Engineer: The target is phosphoglycolate phosphatase from Verrucomicrobiota.

Target sequence: MKLLLAGSVTEIDLIVFDCDGVLLDTMPAKIEAFRTWVPEKHADLRDAFMEYIMTGFGFSRMYHIEHFYNQLVGQSTDPTFIHAEVDRFSSICEPLVAAAPWRTGSREFVQRCIEAGIKRYVLSGTPQQPLEEMLASSGGDQLFDVIIGAPPLKPQSMDRIMAETAISPERTLFVGDANADQQAALHVGAHFVYMPSEAERPKAEILTETEDLRTLLL

Starting minibinder sequence: MSELEEHREFVAERIRELGDDGDHHWRAALHGLEKAAGDSPEDRESVEELREEKEGEYENIEELIFAAVERIFGEDEEAEIAALQAIYRALSF

In silico complex, binder last:
């Protein structure tokens, strides 16, 4: 399949996709989960909490929930109470993430890859079972040849993918939104396309960047 | 690499992404251990003992967490993996 990469036409035989922020727009669902989680008795703090959340995407749910009680409510809380509140967040978050919409243009791009007969892998830091469920809920589970989640780390999984497919790195594309994705592509010498998201920008040079994968089509 | 080792490395990578906050990482680990202990009175008591023993200094937070998981669940690899998964969830956004 011919794709426009770094202003040049490149022949690609394998595409490896991250899921979160690339295929599925899961970050708005996670942000909405924090908004919904805010207890009704503290509804007056919701706007302040959401302002804080918008500055802390790299932090854990436990860290944010602790911040809410310790800093916004201004109360010291015992671990059992925090545990229950983290669990309540998780019960809100999981259904919202499972219902996350496709990132604009990504489903159409994957369909074009199917029509071109190229190999399509998902490689995500999301644990295997939730990843499969999330893709199934979105109608995407049948669009990929292989779906790989955690625990295997992305560079090691890329080594496995390259060995199994026997496709050269120069004919391989990794599509990602984070530094871990760029490092996995660099590890095997594959092409990398950056999709901007709420995640921190990758550290190495970015040669191709797009908010809509359809822009790579000729 | 074994399945157990892969789960350990997955947790370790997330800890490195979050940075040098051993106190936070230990609280998240205790949360995940409590989830894995469920309704078991023996396992819950073991988690509480860990909470009381470790206040303050975390020279190697990854080794401390993995040793805690092994101490409580080490006779059942499936239970060790479940505990690591629960810890990872607490460390997630």
């Amino acid at each position: 399949m011919k794709l426009l990469l770094a202003g040049s036409v490149t022949e690609i035989d394998l595409i490896v996709f991250d899921c979160d922020g690339v295929l599925l727009d899961t970050m708005p669902a996670k942000i909405e989960a924090f908004r919904t989680w805010v207890p009704e008795k503290h509804a007056d703090l919701r706007d302040a909490f959401m302002e804080y959340i918008m500055t802390g995407f790299g932090f854990s749910r436990m860290y944010h929930i602790e911040h809410f009680y310790n800093q916004l409510v201004g109360q010291s809380t015992d671990p059992t109470f925090i545990h229950a509140e983290v669990d309540r967040f998780s019960s809100i978050c999981e259904p919202l993430v499972a219902a996350a919409p496709w990132r604009t243009g990504s489903r159409e791009f994957v369909q074009r890859c199917i029509e071109a007969g190229i190999k399509r892998y998902v490689l995500s830091g999301t644990p295997q079972q939730p990843l499969e469920e999330m893709l199934a809920s979105s109608g995407g589970d049948q669009l990929f040849d292989v779906i790989i989640g955690a625990p295997p780390l992305k560079p090691q999984s890329m080594d496995r993918i390259m060995a199994e497919t026997a496709i050269s790195p120069e004919r391989t594309l990794f599509v990602g939104d984070a530094n871990a994705d760029q490092q996995a592509a660099l590890h095997v010498g594959a092409h990398f396309v950056y999709m901007p998201s709420e995640a921190e920008r990758p550290k190495a040079e970015i040669l191709t960047e797009t908010e809509d994968l359809r822009t790579l089509l000729l | 690499m074994s399945e157990l080792e892969e789960h350990r490395e997955f947790v370790a990578e997330r800890i490195r992404e979050l940075g040098d906050d051993g106190d936070h990482h230990w609280r998240a680990a205790l949360h995940g251990l409590e989830k894995a202990a469920g309704d078991s009175p023996e396992d819950r008591e073991s988690v509480e003992e860990l909470r009381e023993e470790k206040e303050g200094e975390y020279e190697n937070i990854e080794e401390l967490i993995f040793a805690a998981v092994e101490r409580i669940f080490g006779e059942d690899e499936e239970a060790e993996i479940a505990a690591l998964q629960a810890i990872y969830r607490a460390l997630s956004f």

Analyst: All structures and binding outcomes here are computed predictions, not measurements.

Engineer: Could K54N, in the binder's third helix, strengthen its hold on the target?

Analyst: No, predicted binding stays about level. Neither the lysine nor the shorter, neutral asparagine keeps a contact with the target, which may be why losing the charge matters so little. The starting design remains the parent.

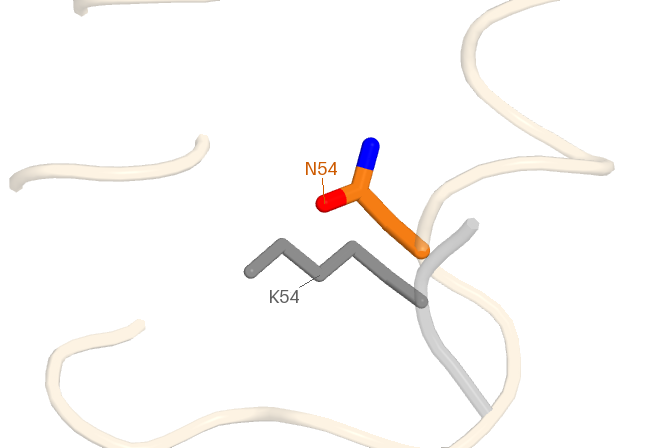
Binder edit K54N, with the old side chain gray and the new one orange; target residues, blue in close-ups, are too distant to appear. These views use one predicted model apiece and draw its polar contacts as dashes; the text goes by what most predictions agree on, which may be fewer bonds.

Engineer: Does F93L, at the binder's C-terminus, make it a weaker binder?

Analyst: Yes, it is predicted to be far weaker. In the parent, F93 nestles among target residues M27, K30, F34, F57 and H64, and its backbone hydrogen-bonds to target R61. The leucine candidate has no reliable bound structure. Leucine is still hydrophobic, so this pocket probably needs the size or flat shape of the ring.

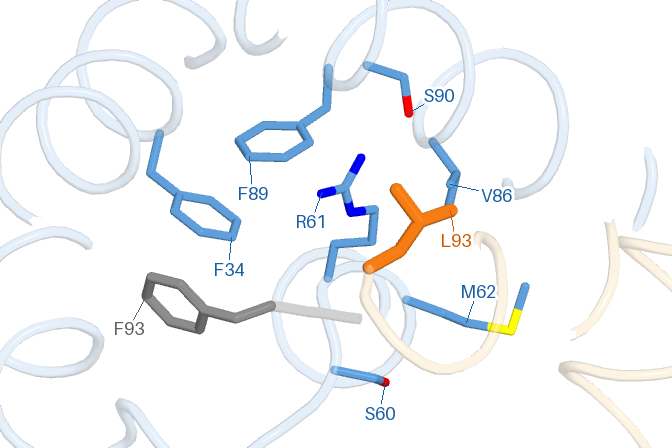
F93L laid onto the parent's pose, with target residues including F34, R61, V86 and F89.

Engineer: Which direction does binding move with H31T, in the binder's second helix?

Analyst: Sharply downward, in the prediction. Binder H31 rests against target M62, H83 and V86, whereas with threonine the binder cannot be placed with confidence. A short, branched side chain may be unable to span that patch.

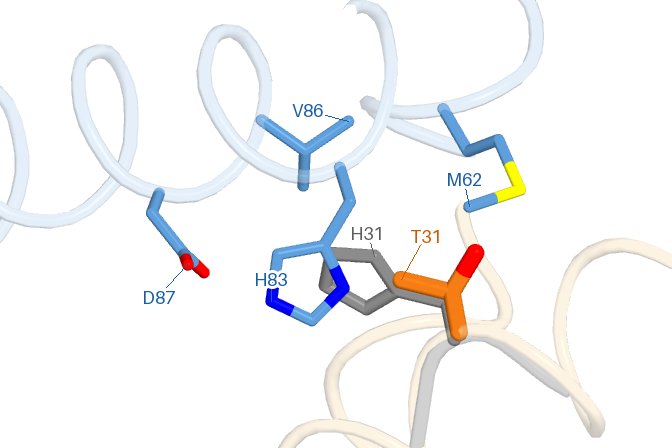
H31T laid onto the parent's pose, beside target M62, H83, V86 and D87.

Engineer: Does combining A90K and L91E in the fifth helix with S92T in the following loop enhance binding?

Analyst: No, it greatly reduces predicted binding. Binder S92 hydrogen-bonds through its backbone to target R61, while T92 holds no lasting contact. Binder positions 90 and 91 only graze the target before and after. Contacts elsewhere shift: binder R14 and H24 lose hydrogen bonds to target G58 and S60, and binder G19 and D20 form new ones there. Loosening the tail from R61 is a plausible cause, but the edits cannot be judged separately.

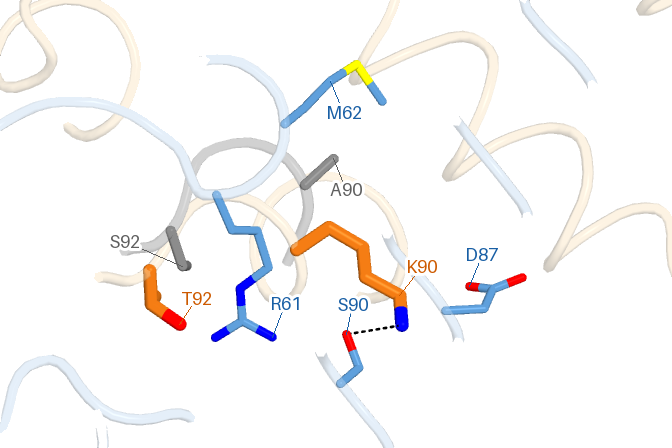
A90K and S92T, with target R61, M62, D87 and S90.

Engineer: True or false: F10D, in the first helix, would boost the binder's affinity.

Analyst: False; predicted affinity falls steeply. Binder F10 lies against target G125, A150 and P151, and the aspartate candidate has no dependable pose. Those loop residues offer a largely nonpolar surface, which probably suits a broad ring much better than a small, charged group.

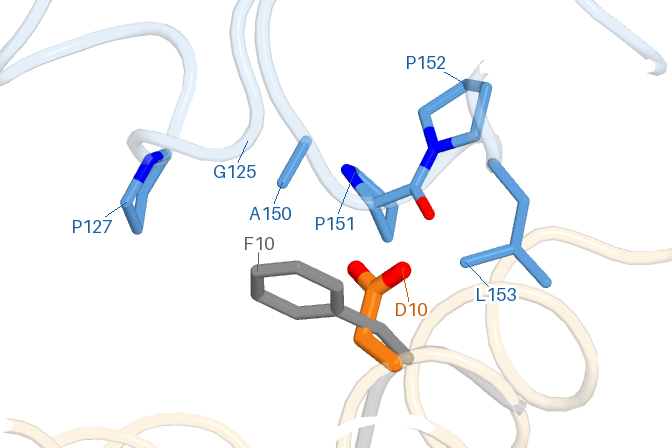
F10D laid onto the parent's pose, with target residues including G125, A150 and P151.

Engineer: Could E75D, in a binder loop, tighten binding?

Analyst: Yes, it is predicted to bind better, and this candidate becomes the parent. The edit shortens the side chain and keeps its charge, but neither residue steadily touches the target. Elsewhere, binder S92 gains a further hydrogen bond to target R61. That may help, though the contacts do not show how the edit would bring it about.

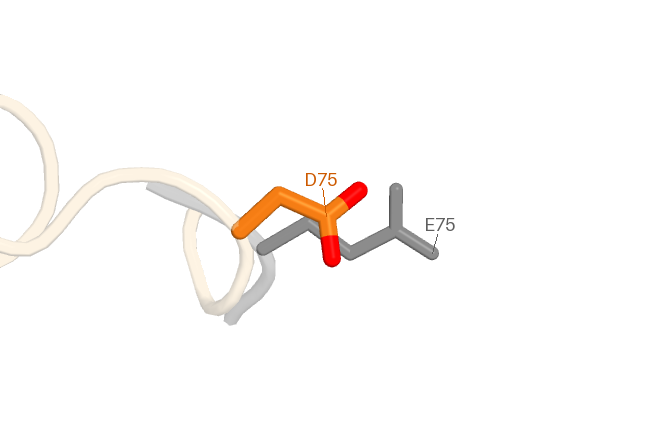
E75D, with no target residue near enough to draw.

Engineer: Does F93L weaken binding when made on this new parent?

Analyst: Yes, modelled binding is again far weaker, with no trustworthy placement on the target. Even with D75 present, leucine apparently cannot replace the ring in the pocket around target F34 and F57, so F93 stays.

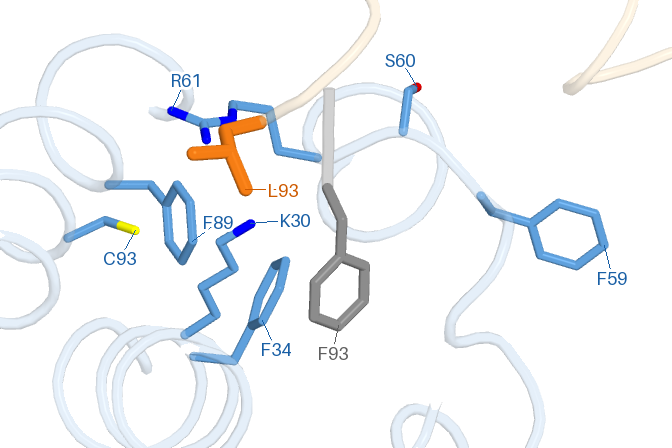
F93L laid onto the parent's pose, with target residues including K30, F34, R61 and F89.

Engineer: Which way does binding move with E9W, R14Y and L18V together in the first helix?

Analyst: Downward, by prediction. Binder W9 packs against target L153, which E9 only brushes in this parent. However, Y14 loses the arginine's hydrogen bond to the backbone of target G58, and the shorter V18 gives up the leucine's packing on target F59. Binder G19 gains a backbone bond to G58, while binder R89 loses one to target R61. The losses seem to outweigh the gains, though no single edit can be blamed.

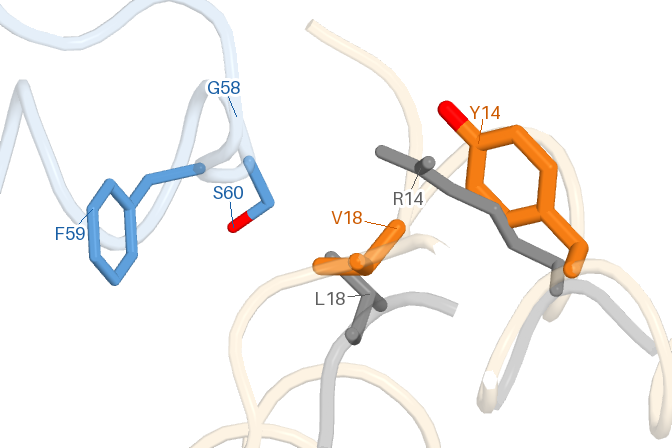
L18V and R14Y, with target G58, F59 and S60.

Engineer: Does the candidate with F10A, plus H24F and A28V in the second helix, enhance binding?

Analyst: No, computed binding is much reduced, and no reliable complex emerges. Alanine removes the binder's F10 ring. Phenylalanine cannot reproduce the hydrogen bond from binder H24 to target S60, and valine adds bulk where A28 just reaches target M62. The result fits a need for F10, but any of these edits could contribute.

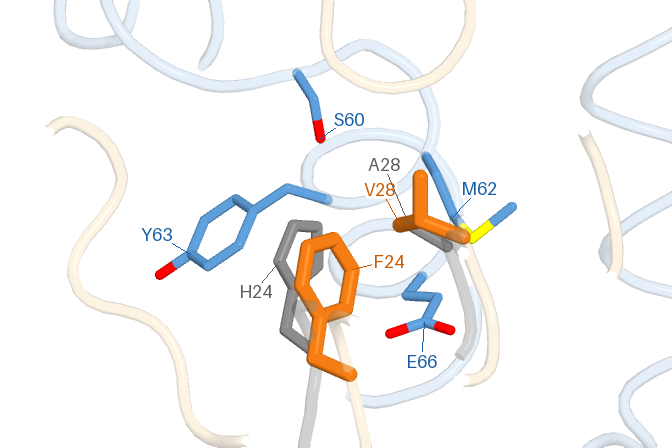
H24F and A28V, with target S60, M62, Y63 and E66.

Engineer: True or false: H7A and F10E in the first helix, together with H31F, would raise affinity.

Analyst: False; expected affinity drops a long way. Binder H7 and F10 both pack against the target loop around P151, whereas A7 and E10 only skim it. F31 retains the packing on target M62, H83 and V86 but lacks the hydrogen bond that this parent's H31 makes to target D87. Binder S92 also loses a bond to target R61. New packing by binder E3 and E6 apparently does not compensate, and each edit's share is unresolved.

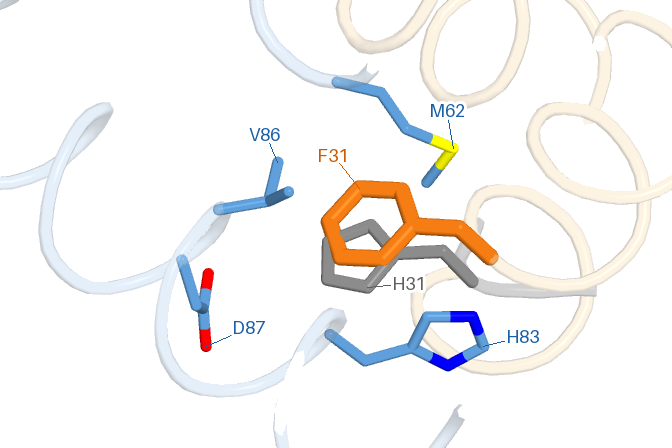
H31F, with target M62, H83, V86 and D87.

Engineer: Could L30I, in the second helix, improve the binder's grip?

Analyst: No, binding is predicted to stay about the same. Leucine and isoleucine both make only glancing contact with target H83, so moving the side chain's branch probably changes little at the interface. The parent keeps L30.

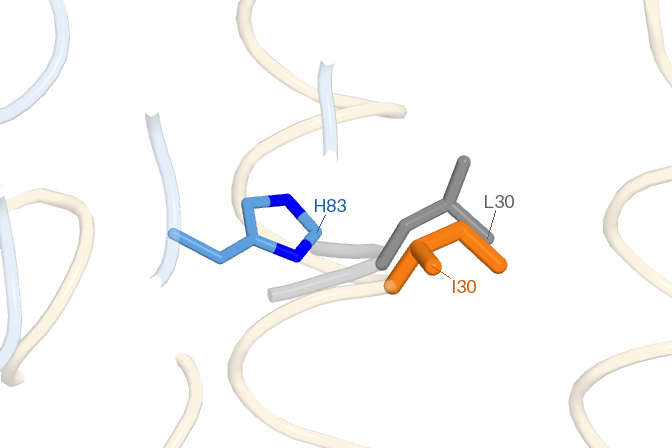
L30I, beside target H83.

Engineer: Do L50A in the third helix and F66D and I72V in the fourth make this a weaker binder?

Analyst: No, a stronger one in the prediction, and all three join E75D in the parent. Each edit removes hydrophobic bulk, and F66D adds a negative charge. None of these positions has a persistent target contact before or after, so the contacts do not explain the gain or show which edit is responsible.

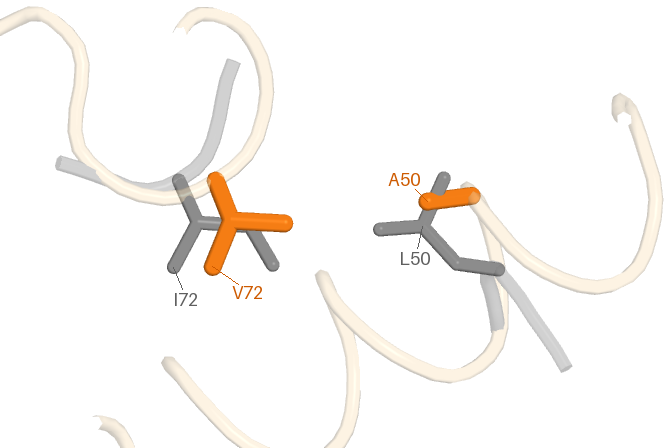
L50A and I72V, with no target residue near enough to draw.

Engineer: Which direction does binding take with H7S alone?

Analyst: Downward, as modelled, so H7 stays. Serine still touches target P151, as histidine does. Binder E13 loses its packing on target L153, while binder F10 picks up L153 and binder A28 settles against target M62. The histidine ring may cover the proline better than a small side chain can, although these contacts give no clear cause.

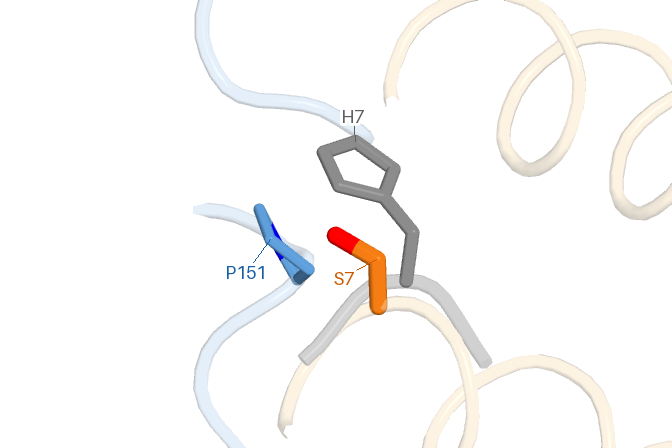
H7S, beside target P151.

Engineer: Does the H31Y candidate enhance binding to the target?

Analyst: Yes, it enhances predicted binding and becomes the parent. Binder Y31 preserves the packing on target M62, H83 and V86 and the hydrogen bond to target D87, and now packs against D87 too. This patch seems to favor a ring with a polar group, which tyrosine supplies with longer reach. Threonine lacks the ring and phenylalanine the polar group, though the latter appears only alongside other edits.

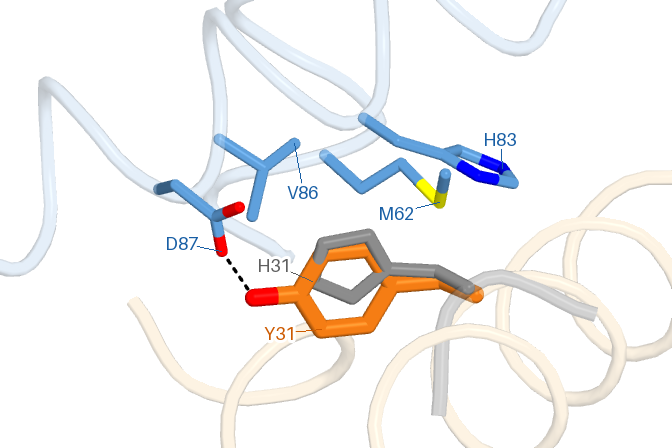
H31Y, with target M62, H83, V86 and D87.

Engineer: True or false: S92W, in the binder's tail, would boost affinity.

Analyst: False; computed affinity goes down sharply. W92 keeps the backbone-to-backbone bond with target R61 and reaches target T126, but loses serine's other hydrogen bonds to R61. Binder Y88 and F93 gain contacts, while binder A90 loses its backbone bond to target M62, and binder E6 and K35 lose packing on target P151 and D87, respectively. The bulky indole probably disturbs how the binder sits.

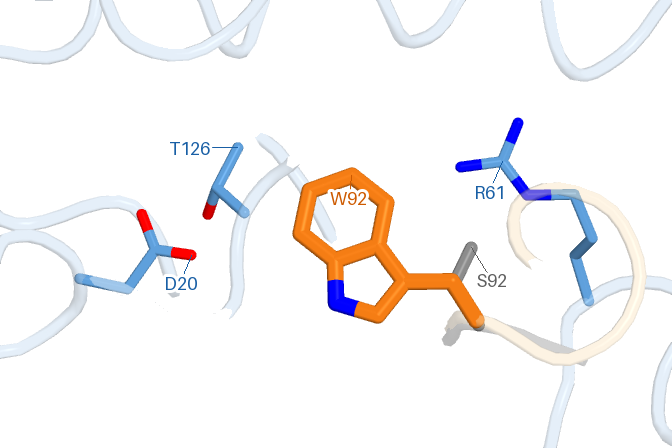
S92W, with target D20, R61 and T126.

Engineer: Could R89Y and L91T in the fifth helix, combined with S92D, strengthen binding?

Analyst: No, they are expected to reduce it, and the parent stands. Binder D92 keeps the backbone bonds to target R61 and forms salt bridges with target K30 and R61. But Y89 loses the arginine's salt bridge to target E94 and its backbone bond to R61. Binder position 91 scarcely meets target S60 either way. The losses at 89 may outweigh the new charge pairs, and the effect of S92D alone is unknown.

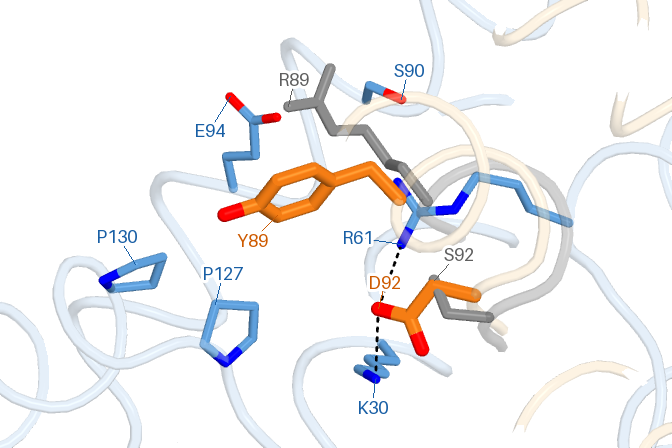
S92D and R89Y, with target residues including K30, R61, E94 and P127.

Engineer: Which design is best overall?

Analyst: The one carrying H31Y, L50A, F66D, I72V and E75D. It is predicted to bind far better than the start, with a confidently modelled interface.

Final sequence: MSELEEHREFVAERIRELGDDGDHHWRAALYGLEKAAGDSPEDRESVEEAREEKEGEYENIEELIDAAVERVFGDDEEAEIAALQAIYRALSF

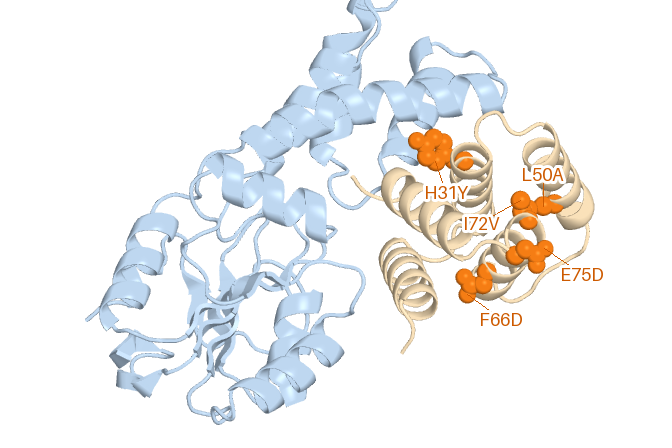
The whole final complex, with the target pale blue, the binder pale orange and side chains that differ from the start as orange spheres.

Engineer: What does this target want from a binder?

Analyst: The predictions favor aromatic rings at the binder's main anchors: F93 in the pocket around target F34 and F57, F10 against target G125, A150 and P151, and Y31 across target M62, H83 and V86 with a hydrogen bond to D87. They also favor binder H7 against target P151, and a small, polar serine at binder position 92, hydrogen-bonded to target R61.

With less certainty, because the evidence comes from combined edits, they favor keeping binder L18 on target F59, binder H24 bonded to target S60, and binder R89 paired with target E94. Salt bridges from binder R27 and K35 to target E66 and D87 appear in the model but are untested.

The predictions disfavor replacing the rings at binder positions 7, 10, 31 or 93 with smaller side chains, placing an acid at 10, or crowding 92 with a bulky residue.